# A nanobody against a Duganella lipocalin-like protein

The target is a lipocalin-like domain-containing protein from Duganella.

Target sequence: MRQLKLLLPWLLCATAGHASACAINEQDLLQSWSRSKGGDFEEFKLAREGGVRSFSSFLDHRLEMTGSWTFTKCLLHVANGSNAKLSVDYKVVSLDKGVLTLQDRDSGETSVYKRLR

Starting nanobody, numbered sequentially along the chain: QVQLQESGGGLVQPGGSLRLSCAASGFALGLLNMGWFRQAPGKEREFVAASIKSTRSTNYADSVKGRFTISTDNAKNTVYLQMNSLNSGDTAVYYCAAMERKSSNVRDVSNVLYWGQGTQVTVSS

Backbone model:
């Protein structure tokens, strides 16, 4: 009974391939998104007009930041408009029925947003 | 335009407390590591405290650990430094600092992208 943990755990790791395909369509991200957390109302908008990808965010309905974004292979990159070094990468974990789940690539923190009509 | 504005400095007796505030504009607080540095007359600017986004943790200079607490209020886009049990060695100009999220060394002044104007803290002996 003491030896059961040694059986074949590494064989499953050897079959893990890289999932390079992203099932999430950039077009579906072109919305305003919101959540409530700890008494704060967070909102951001992803837009694309004339090839320009613009980002804006609001905290309790007050403009917090404007900037740019890109989306490639389920990675959402958001950058400040005044200094592109001020940026964050999110993995888009899921987008289904107006619910967007993001994971901060640095902290691993998951955030859930609802579409704001 | 990214801007940091400190407030809350002043004159305080030894053993007293102050809370410093740093109002940030032009960026979301989640995009930067935020911290506090201080500079006494004739000395180099030294690290005090940092809030590190990538590890969701805080870092303190040994001289202030247990007495100072860094925190954030996202609704106000503001970073705080609560300073308790103040002593004469804490007399300095305190600066709010913003650093890249990916910086590996939040204690290094060369990694600071933006500084506030500074606020004077004086602990009378």
């Amino acid at each position: 009974m003491r030896q059961l943990k040694l059986l074949l755990p590494w064989l499953l790791c050897a079959t893990a391939g890289h999932a390079s395909a992203c099932a999430i369509n950039e077009q579906d991200l072109l919305q305003s998104w919101s959540r409530s957390k700890g008494g704060d109302f967070e909102e951001f908008k992803l837009a694309r007009e004339g090839g320009v990808r613009s980002f804006s965010s609001f905290l309790d309905h007050r403009l917090e930041m404007t900037g740019s974004w890109t989306f490639t292979k389920c990675l959402l990159h958001v950058a400040n408009g005044s200094n592109a070094k001020l940026s964050v990468d999110y993995k888009v974990v899921s987008l289904d029925k107006g619910v967007l789940t993001l994971q901060d690539r640095d902290s691993g923190e998951t955030s859930v947003y609802k579409r704001l009509r | 335009q990214v801007q940091l504005q400190e407030s809350g400095g002043g004159l305080v007796q030894p053993g007293g407390s102050l809370r410093l505030s740093c109002a940030a504009s032009g960026f979301a607080l989640g995009l930067l590591n935020m911290g506090w540095f201080r500079q006494a007359p004739g000395k180099e600017r030294e690290f005090v405290a940092a809030s590190i986004k990538s590890t969701r943790s805080t870092n303190y200079a040994d001289s202030v650990k247990g007495r100072f607490t860094i925190s954030t209020d996202n609704a106000k886009n503001t970073v705080y430094l609560q300073m308790n049990s103040l002593n004469s060695g804490d007399t300095a100009v305190y600066y709010c600092a913003a650093m890249e999220r990916k910086s590996s060394n939040v204690r290094d002044v060369s990694n600071v992208l933006y500084w506030g104007q500074g606020t004077q803290v004086t602990v009378s002996s």

All structures here are computed rather than measured, so every effect on binding is a prediction.

## The binder's three CDRs

The first mutant, Gly30Arg with Val109Pro, is likely an improvement. In CDR1, Gly30 has no stable partner, whereas arginine reaches target Glu42 and Glu64 and forms salt bridges with both. Position 109, in CDR3, makes no lasting contact either way. Charge pairing is the plausible explanation, though the proline could help by stiffening its loop. Both changes carry forward.

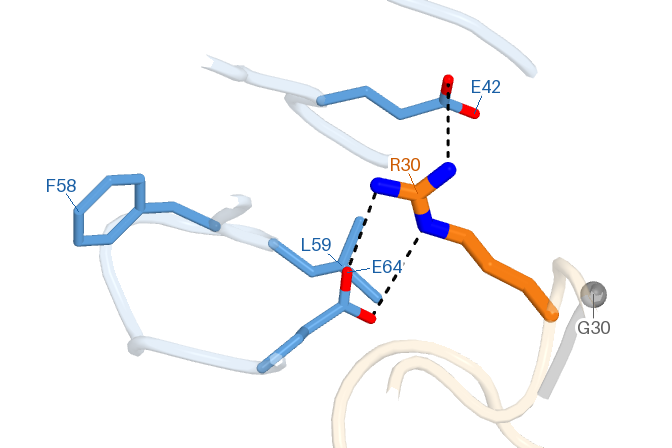
Gly30Arg near target Glu42, Phe58, Leu59 and Glu64, with the old residue gray, the new one orange and the target's residues blue. The close-ups each come from a single predicted structure, whose polar contacts are dashed; a bond that most other predictions lack is treated as absent in the text.

Modelling Arg30Gly with Arg56Gly suggests much poorer binding than the best design so far. Arg30's salt bridges are given up, along with the one from CDR2's Arg56 to target Glu109, and no reliable pose emerges. Glycine offers neither the charge nor the reach for these carboxylates.

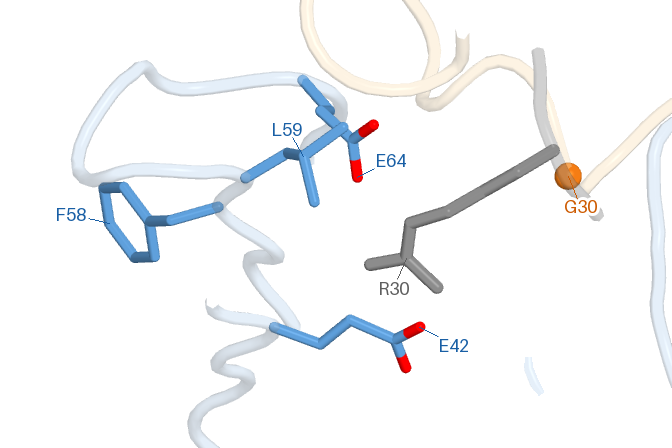
Arg30Gly, overlaid on the earlier pose, near target Glu42, Phe58, Leu59 and Glu64.

For Leu31Ile with Glu100Ser, the predicted verdict is strongly destabilizing for binding. CDR1's Leu31 only grazes target Val88 and Tyr90, while CDR3's Glu100 forms a salt bridge with target Lys85. The mutant cannot be placed with confidence, so either the altered branching or the lost charge could be responsible.

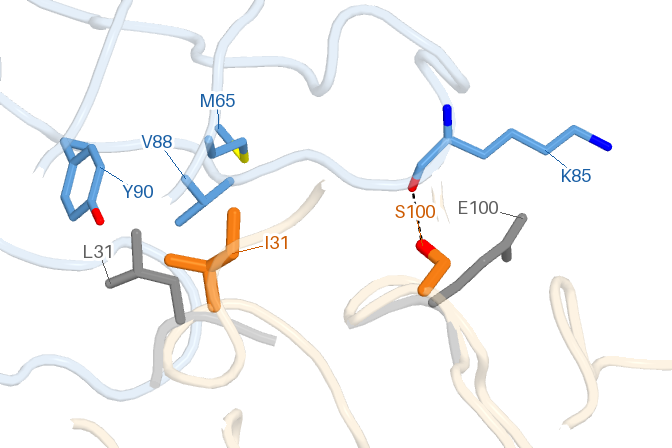
Leu31Ile and Glu100Ser with target Met65, Lys85, Val88 and Tyr90.

With Glu100Asp and Tyr114Gln, the binder is predicted to hold the target more firmly. The shorter aspartate loses the Lys85 bridge, and Gln114 merely brushes target Asn83, where tyrosine both hydrogen-bonded and lay against target Leu86. Elsewhere, binder Val2 settles against Leu86 and Arg101 against target Asp106. The local losses do not explain the gain, but they suggest the Lys85 bridge is dispensable. Both changes are kept.

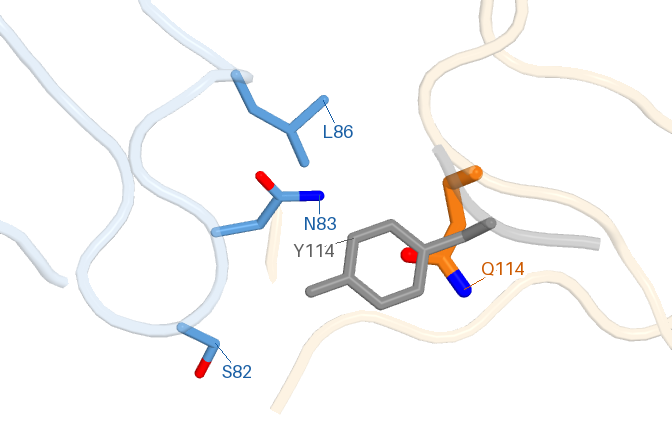
Tyr114Gln beside target Ser82, Asn83 and Leu86.

Ser54Arg with Leu113Ala is likely a setback. In CDR2, Arg54 simply rests against target Ser107, as serine did. In CDR3, Ala113 still touches target Lys85 and Leu86, and both its backbone and binder Gln114 hydrogen-bond to Asn83. However, binder Lys102 loses its salt bridge to Asp106. That loss, or alanine's smaller hydrophobic surface, may outweigh the new bonds.

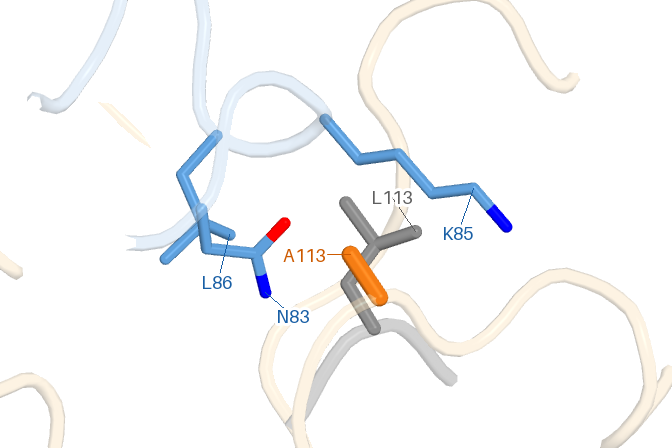
Leu113Ala against target Asn83, Lys85 and Leu86.

## Around the target's Asp40 and Asp106

Modelling Ala28Ser with Ser54Arg suggests better binding. CDR1's Ala28 lies against target Phe41 and Glu64; serine keeps the Phe41 contact and adds a hydrogen bond to the backbone of target Asp40. This time Arg54 forms a salt bridge with Asp106, so its role appears to depend on context. Binder Arg30 trades its Glu64 bridge for a bond to the target's Gly39 backbone, and Arg56 bonds to that of Ser107. This mutant becomes the best design so far.

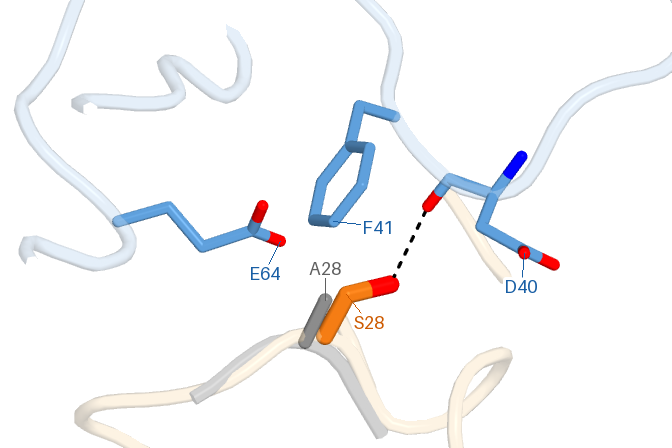
Ala28Ser with target Asp40, Phe41 and Glu64.

Arg30Asn with Arg54Asn is computed to be strongly destabilizing for binding. Asn30 escapes the nearby positive charge of target Arg35, but loses Gly39 and Asp40 and only skims Glu42 and Glu64. Asn54 touches Ser107 instead of pairing with Asp106, and binder Arg56 and Arg101 also lose contacts. Short, neutral amides seem poor substitutes on this acidic surface.

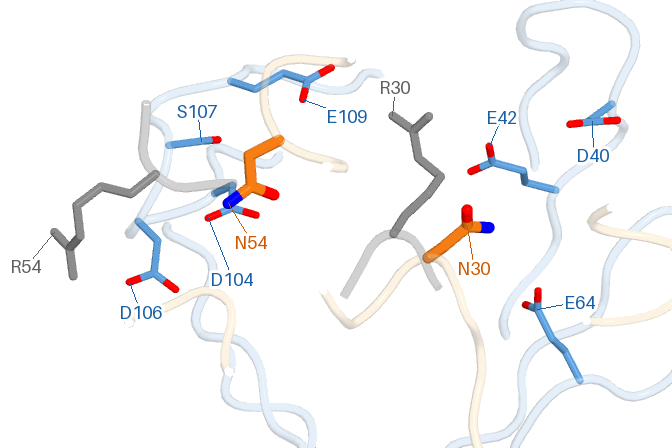
Arg30Asn and Arg54Asn among target Asp40, Glu42, Glu64, Asp104, Asp106, Ser107 and Glu109.

With Ser28Ala and Leu113Gly, the modelled binder holds the target far less firmly. The pose shifts: Ala28 and Arg30 turn back to target Glu64, leaving Asp40. Gly113 gains a backbone bond to Asn83 but has no side chain to cover Lys85 and Leu86. The serine hydroxyl and the leucine may both help seat the binder, though this mutant cannot separate them.

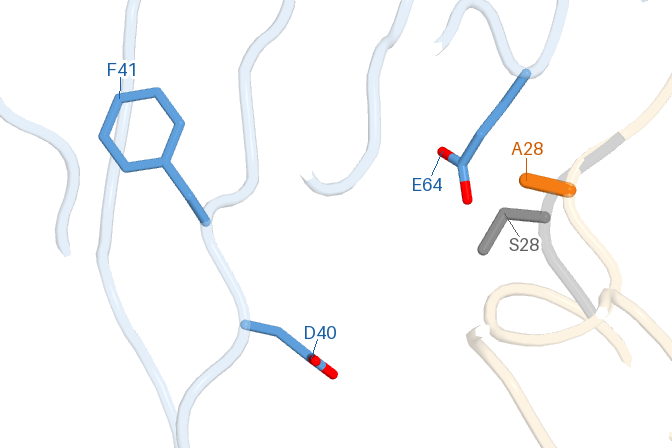
Ser28Ala near target Asp40, Phe41 and Glu64.

Leu31Ile with Arg101Leu is likely a major setback. In the best design so far, Leu31 nestles among target Asp40, Phe41, Met65 and Val88, while CDR3's Arg101 forms salt bridges with Asp40, Asp104 and Asp106. The mutant has no dependable pose. Leucine cannot balance that cluster of carboxylates, although the isoleucine may share the blame.

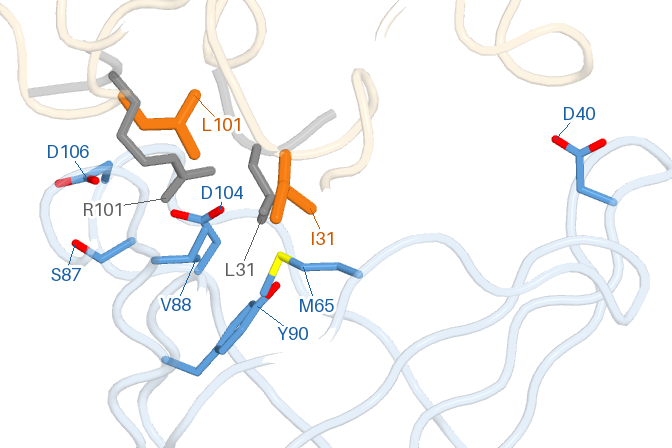
Leu31Ile and Arg101Leu with target Asp40, Met65, Ser87, Val88, Tyr90, Asp104 and Asp106.

Modelling Arg30Gly with Arg56Gly again, now on the updated design, suggests much poorer binding. Here the arginines hydrogen-bond to the target backbone, at Gly39 and Ser107 respectively, and without them the placement is once more uncertain. Their value may therefore extend beyond salt bridges.

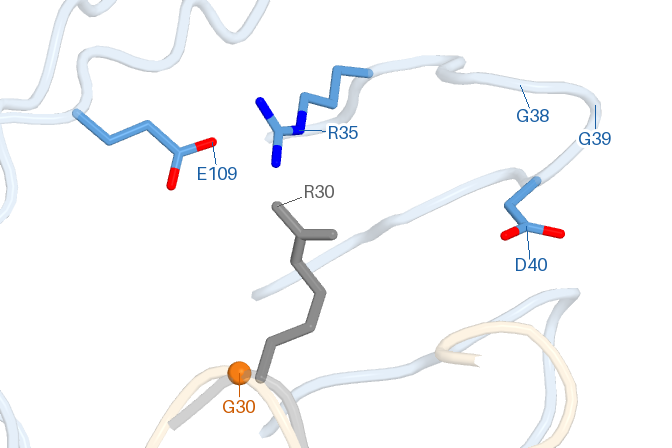
Arg30Gly near target Arg35, Gly38, Gly39, Asp40 and Glu109.

For Arg30Gln with Arg101Asn, the predicted verdict is destabilizing for binding. The binder adopts a different pose, with Gln30 lightly touching target Arg35, Val88, Tyr90 and Asp104. Asn101 hydrogen-bonds to the target's Ser87 backbone in place of arginine's salt bridges. The amides find partners, but apparently do not make up for the lost charges.

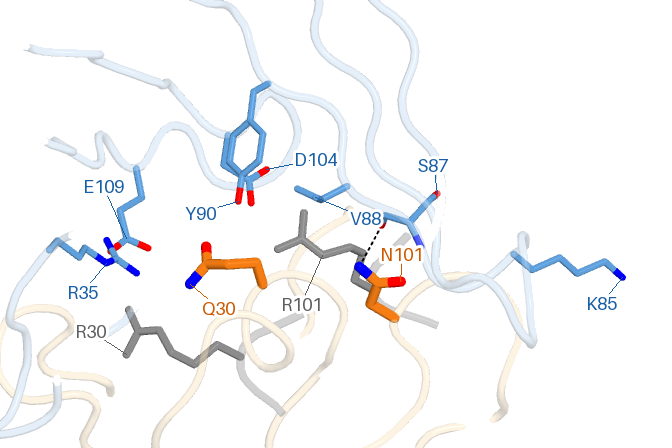
Arg30Gln and Arg101Asn with target Arg35, Lys85, Ser87, Val88, Tyr90, Asp104 and Glu109.

With Lys53Arg and Arg54Asn, the binder is expected to hold the target far less firmly. CDR2's Lys53 forms a salt bridge with target Asp40, but arginine lies against Ser107 instead. Asn54 gives up Asp106 and finds no lasting partner. Keeping a positive charge at position 53 does not, in this pairing, preserve its bridge.

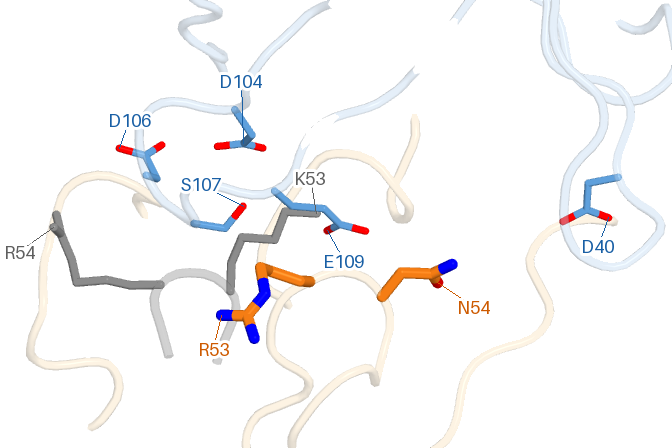
Lys53Arg and Arg54Asn near target Asp40, Asp104, Asp106, Ser107 and Glu109.

Lys53Ser with Arg54Asn is likely a large step back. Both charges that paired with target Asp40 and Asp106 are removed, and no convincing pose results. Small polar residues probably cannot tie CDR2 to these acidic loops.

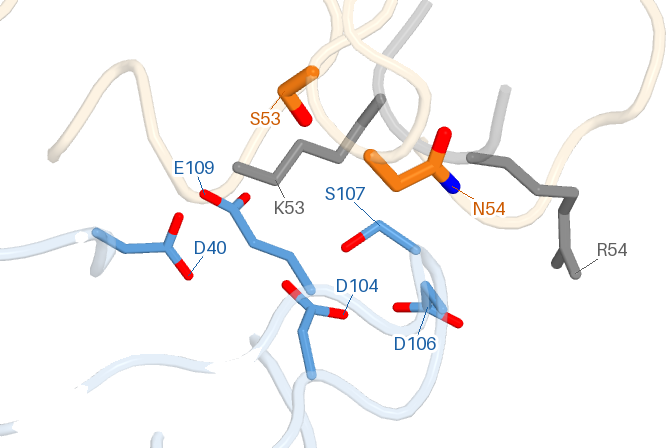
Lys53Ser and Arg54Asn, overlaid on the earlier pose, near target Asp40, Asp104, Asp106, Ser107 and Glu109.

## CDR1 and the target's strands

Modelling Gly26Asn with Leu31Ile suggests much poorer binding. Asn26 keeps glycine's backbone bond to target Asn80 and adds hydrogen bonds to Thr66 and Ser82. Ile31, however, retains only Val88 of leucine's partners, and binder Ser28 and Arg30 lose their bonds to the Gly39–Asp40 backbone as Arg30 returns to Glu64. Every mutant containing Ile31 has fared badly, hinting that β-branching fits poorly here, but none tests it alone.

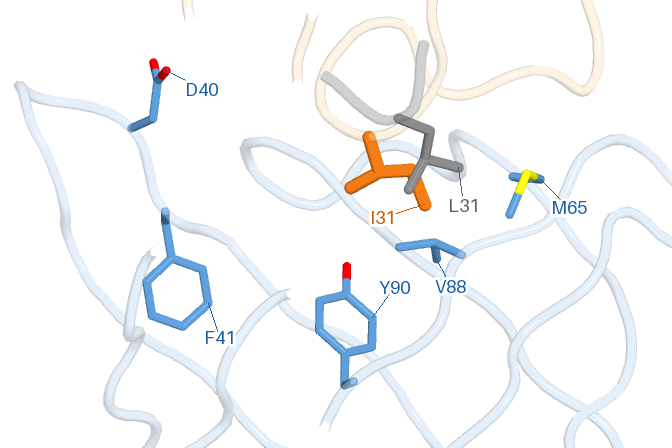
Leu31Ile among target Asp40, Phe41, Met65, Val88 and Tyr90.

Ser28Leu with Lys102Arg is computed to be strongly destabilizing for binding. Leu28 cannot make serine's bond to Asp40 and lies against target Leu59 and Glu64 instead, while binder Arg30 and Leu31 also leave Asp40. In CDR3, Arg102 exchanges lysine's salt bridges to target Asp89 and Asp106 for a hydrogen bond to Ser87. Both bulkier residues appear to draw the binder off its acidic partners.

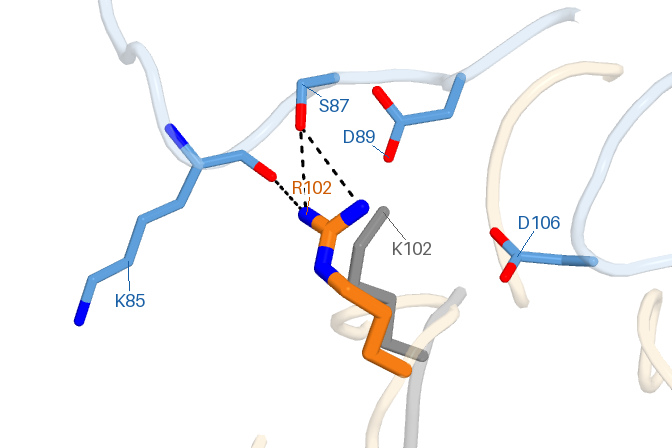
Lys102Arg near target Lys85, Ser87, Asp89 and Asp106.

With Arg30Gly and Arg54Ile, the binder is predicted to hold the target far less firmly. Glycine cannot reach the Gly39 backbone as arginine does, and isoleucine offers Asp106 only hydrocarbon. The pose is unresolved, consistent with a need for long, charged side chains at one or both positions.

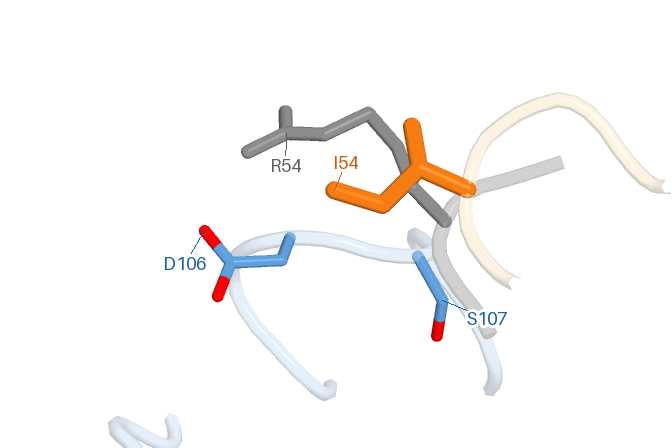
Arg54Ile beside target Asp106 and Ser107.

Phe27Asn with Leu32Trp is likely a major setback. Both original CDR1 residues lean on target Leu86. Trp32 keeps that contact and adds Ser87, but Asn27 leaves it to hydrogen-bond with Asn80 and, backbone to backbone, with Glu64. Binder Ser28 also moves to Glu64, and the bonds to Gly39 and Asp40 disappear. Again, new polar contacts seem not to repay the loss of that loop.

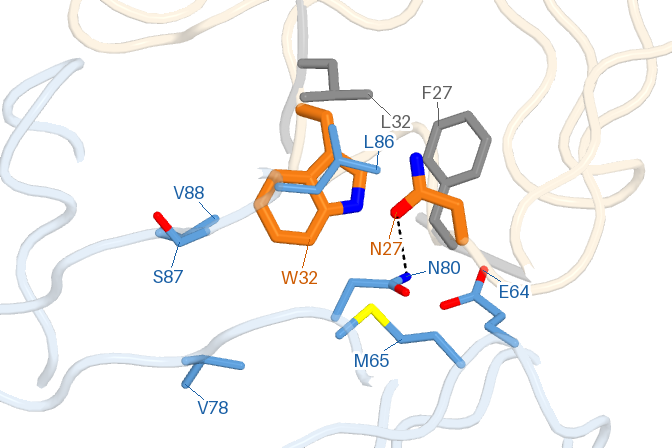
Phe27Asn and Leu32Trp with target Glu64, Met65, Val78, Asn80, Leu86, Ser87 and Val88.

## What this target wants from a binder

The best design overall carries Ala28Ser, Gly30Arg, Ser54Arg, Glu100Asp, Val109Pro and Tyr114Gln. It is predicted to bind far better than the starting nanobody, with moderate confidence in the modelled interface.

Final sequence: QVQLQESGGGLVQPGGSLRLSCAASGFSLRLLNMGWFRQAPGKEREFVAASIKRTRSTNYADSVKGRFTISTDNAKNTVYLQMNSLNSGDTAVYYCAAMDRKSSNVRDPSNVLQWGQGTQVTVSS

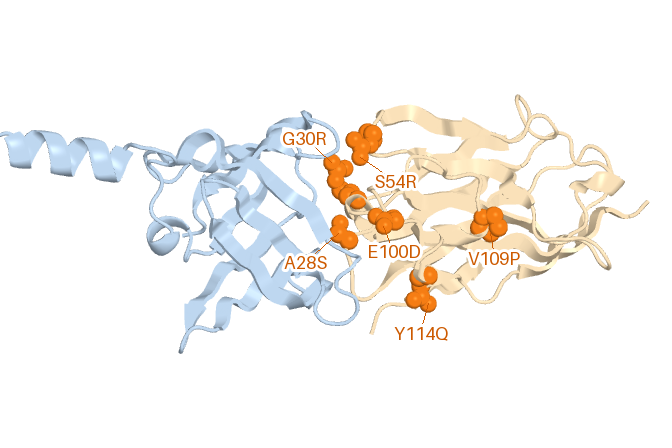
The final complex, with the target pale blue, the binder pale orange and side chains that differ from the start as orange spheres.

Because the changes come in pairs, preferences at individual positions remain inferences. The predictions chiefly favor positive charge facing the target's aspartates: binder Lys53 at Asp40, Arg54 at Asp106, Arg101 at Asp40, Asp104 and Asp106, and Lys102 at Asp89 and Asp106. They also favor hydrogen bonds to the target's loop backbone, from a small hydroxyl at binder position 28 and arginines at 30 and 56.

Beside these, the models favor hydrophobic cover. Binder Leu31 sits against target Phe41, Met65 and Val88, while binder Val2, Phe27, Leu32 and Leu113 gather around target Leu86.

The predictions argue against neutralizing the basic residues, assuming that arginine can stand in for lysine, shrinking Leu113 or placing isoleucine at 31. Extra hydrogen bonds to target Asn83 or Glu64 appear to be a poor trade when CDR1 loses its hold on the target's Gly39–Phe41 loop.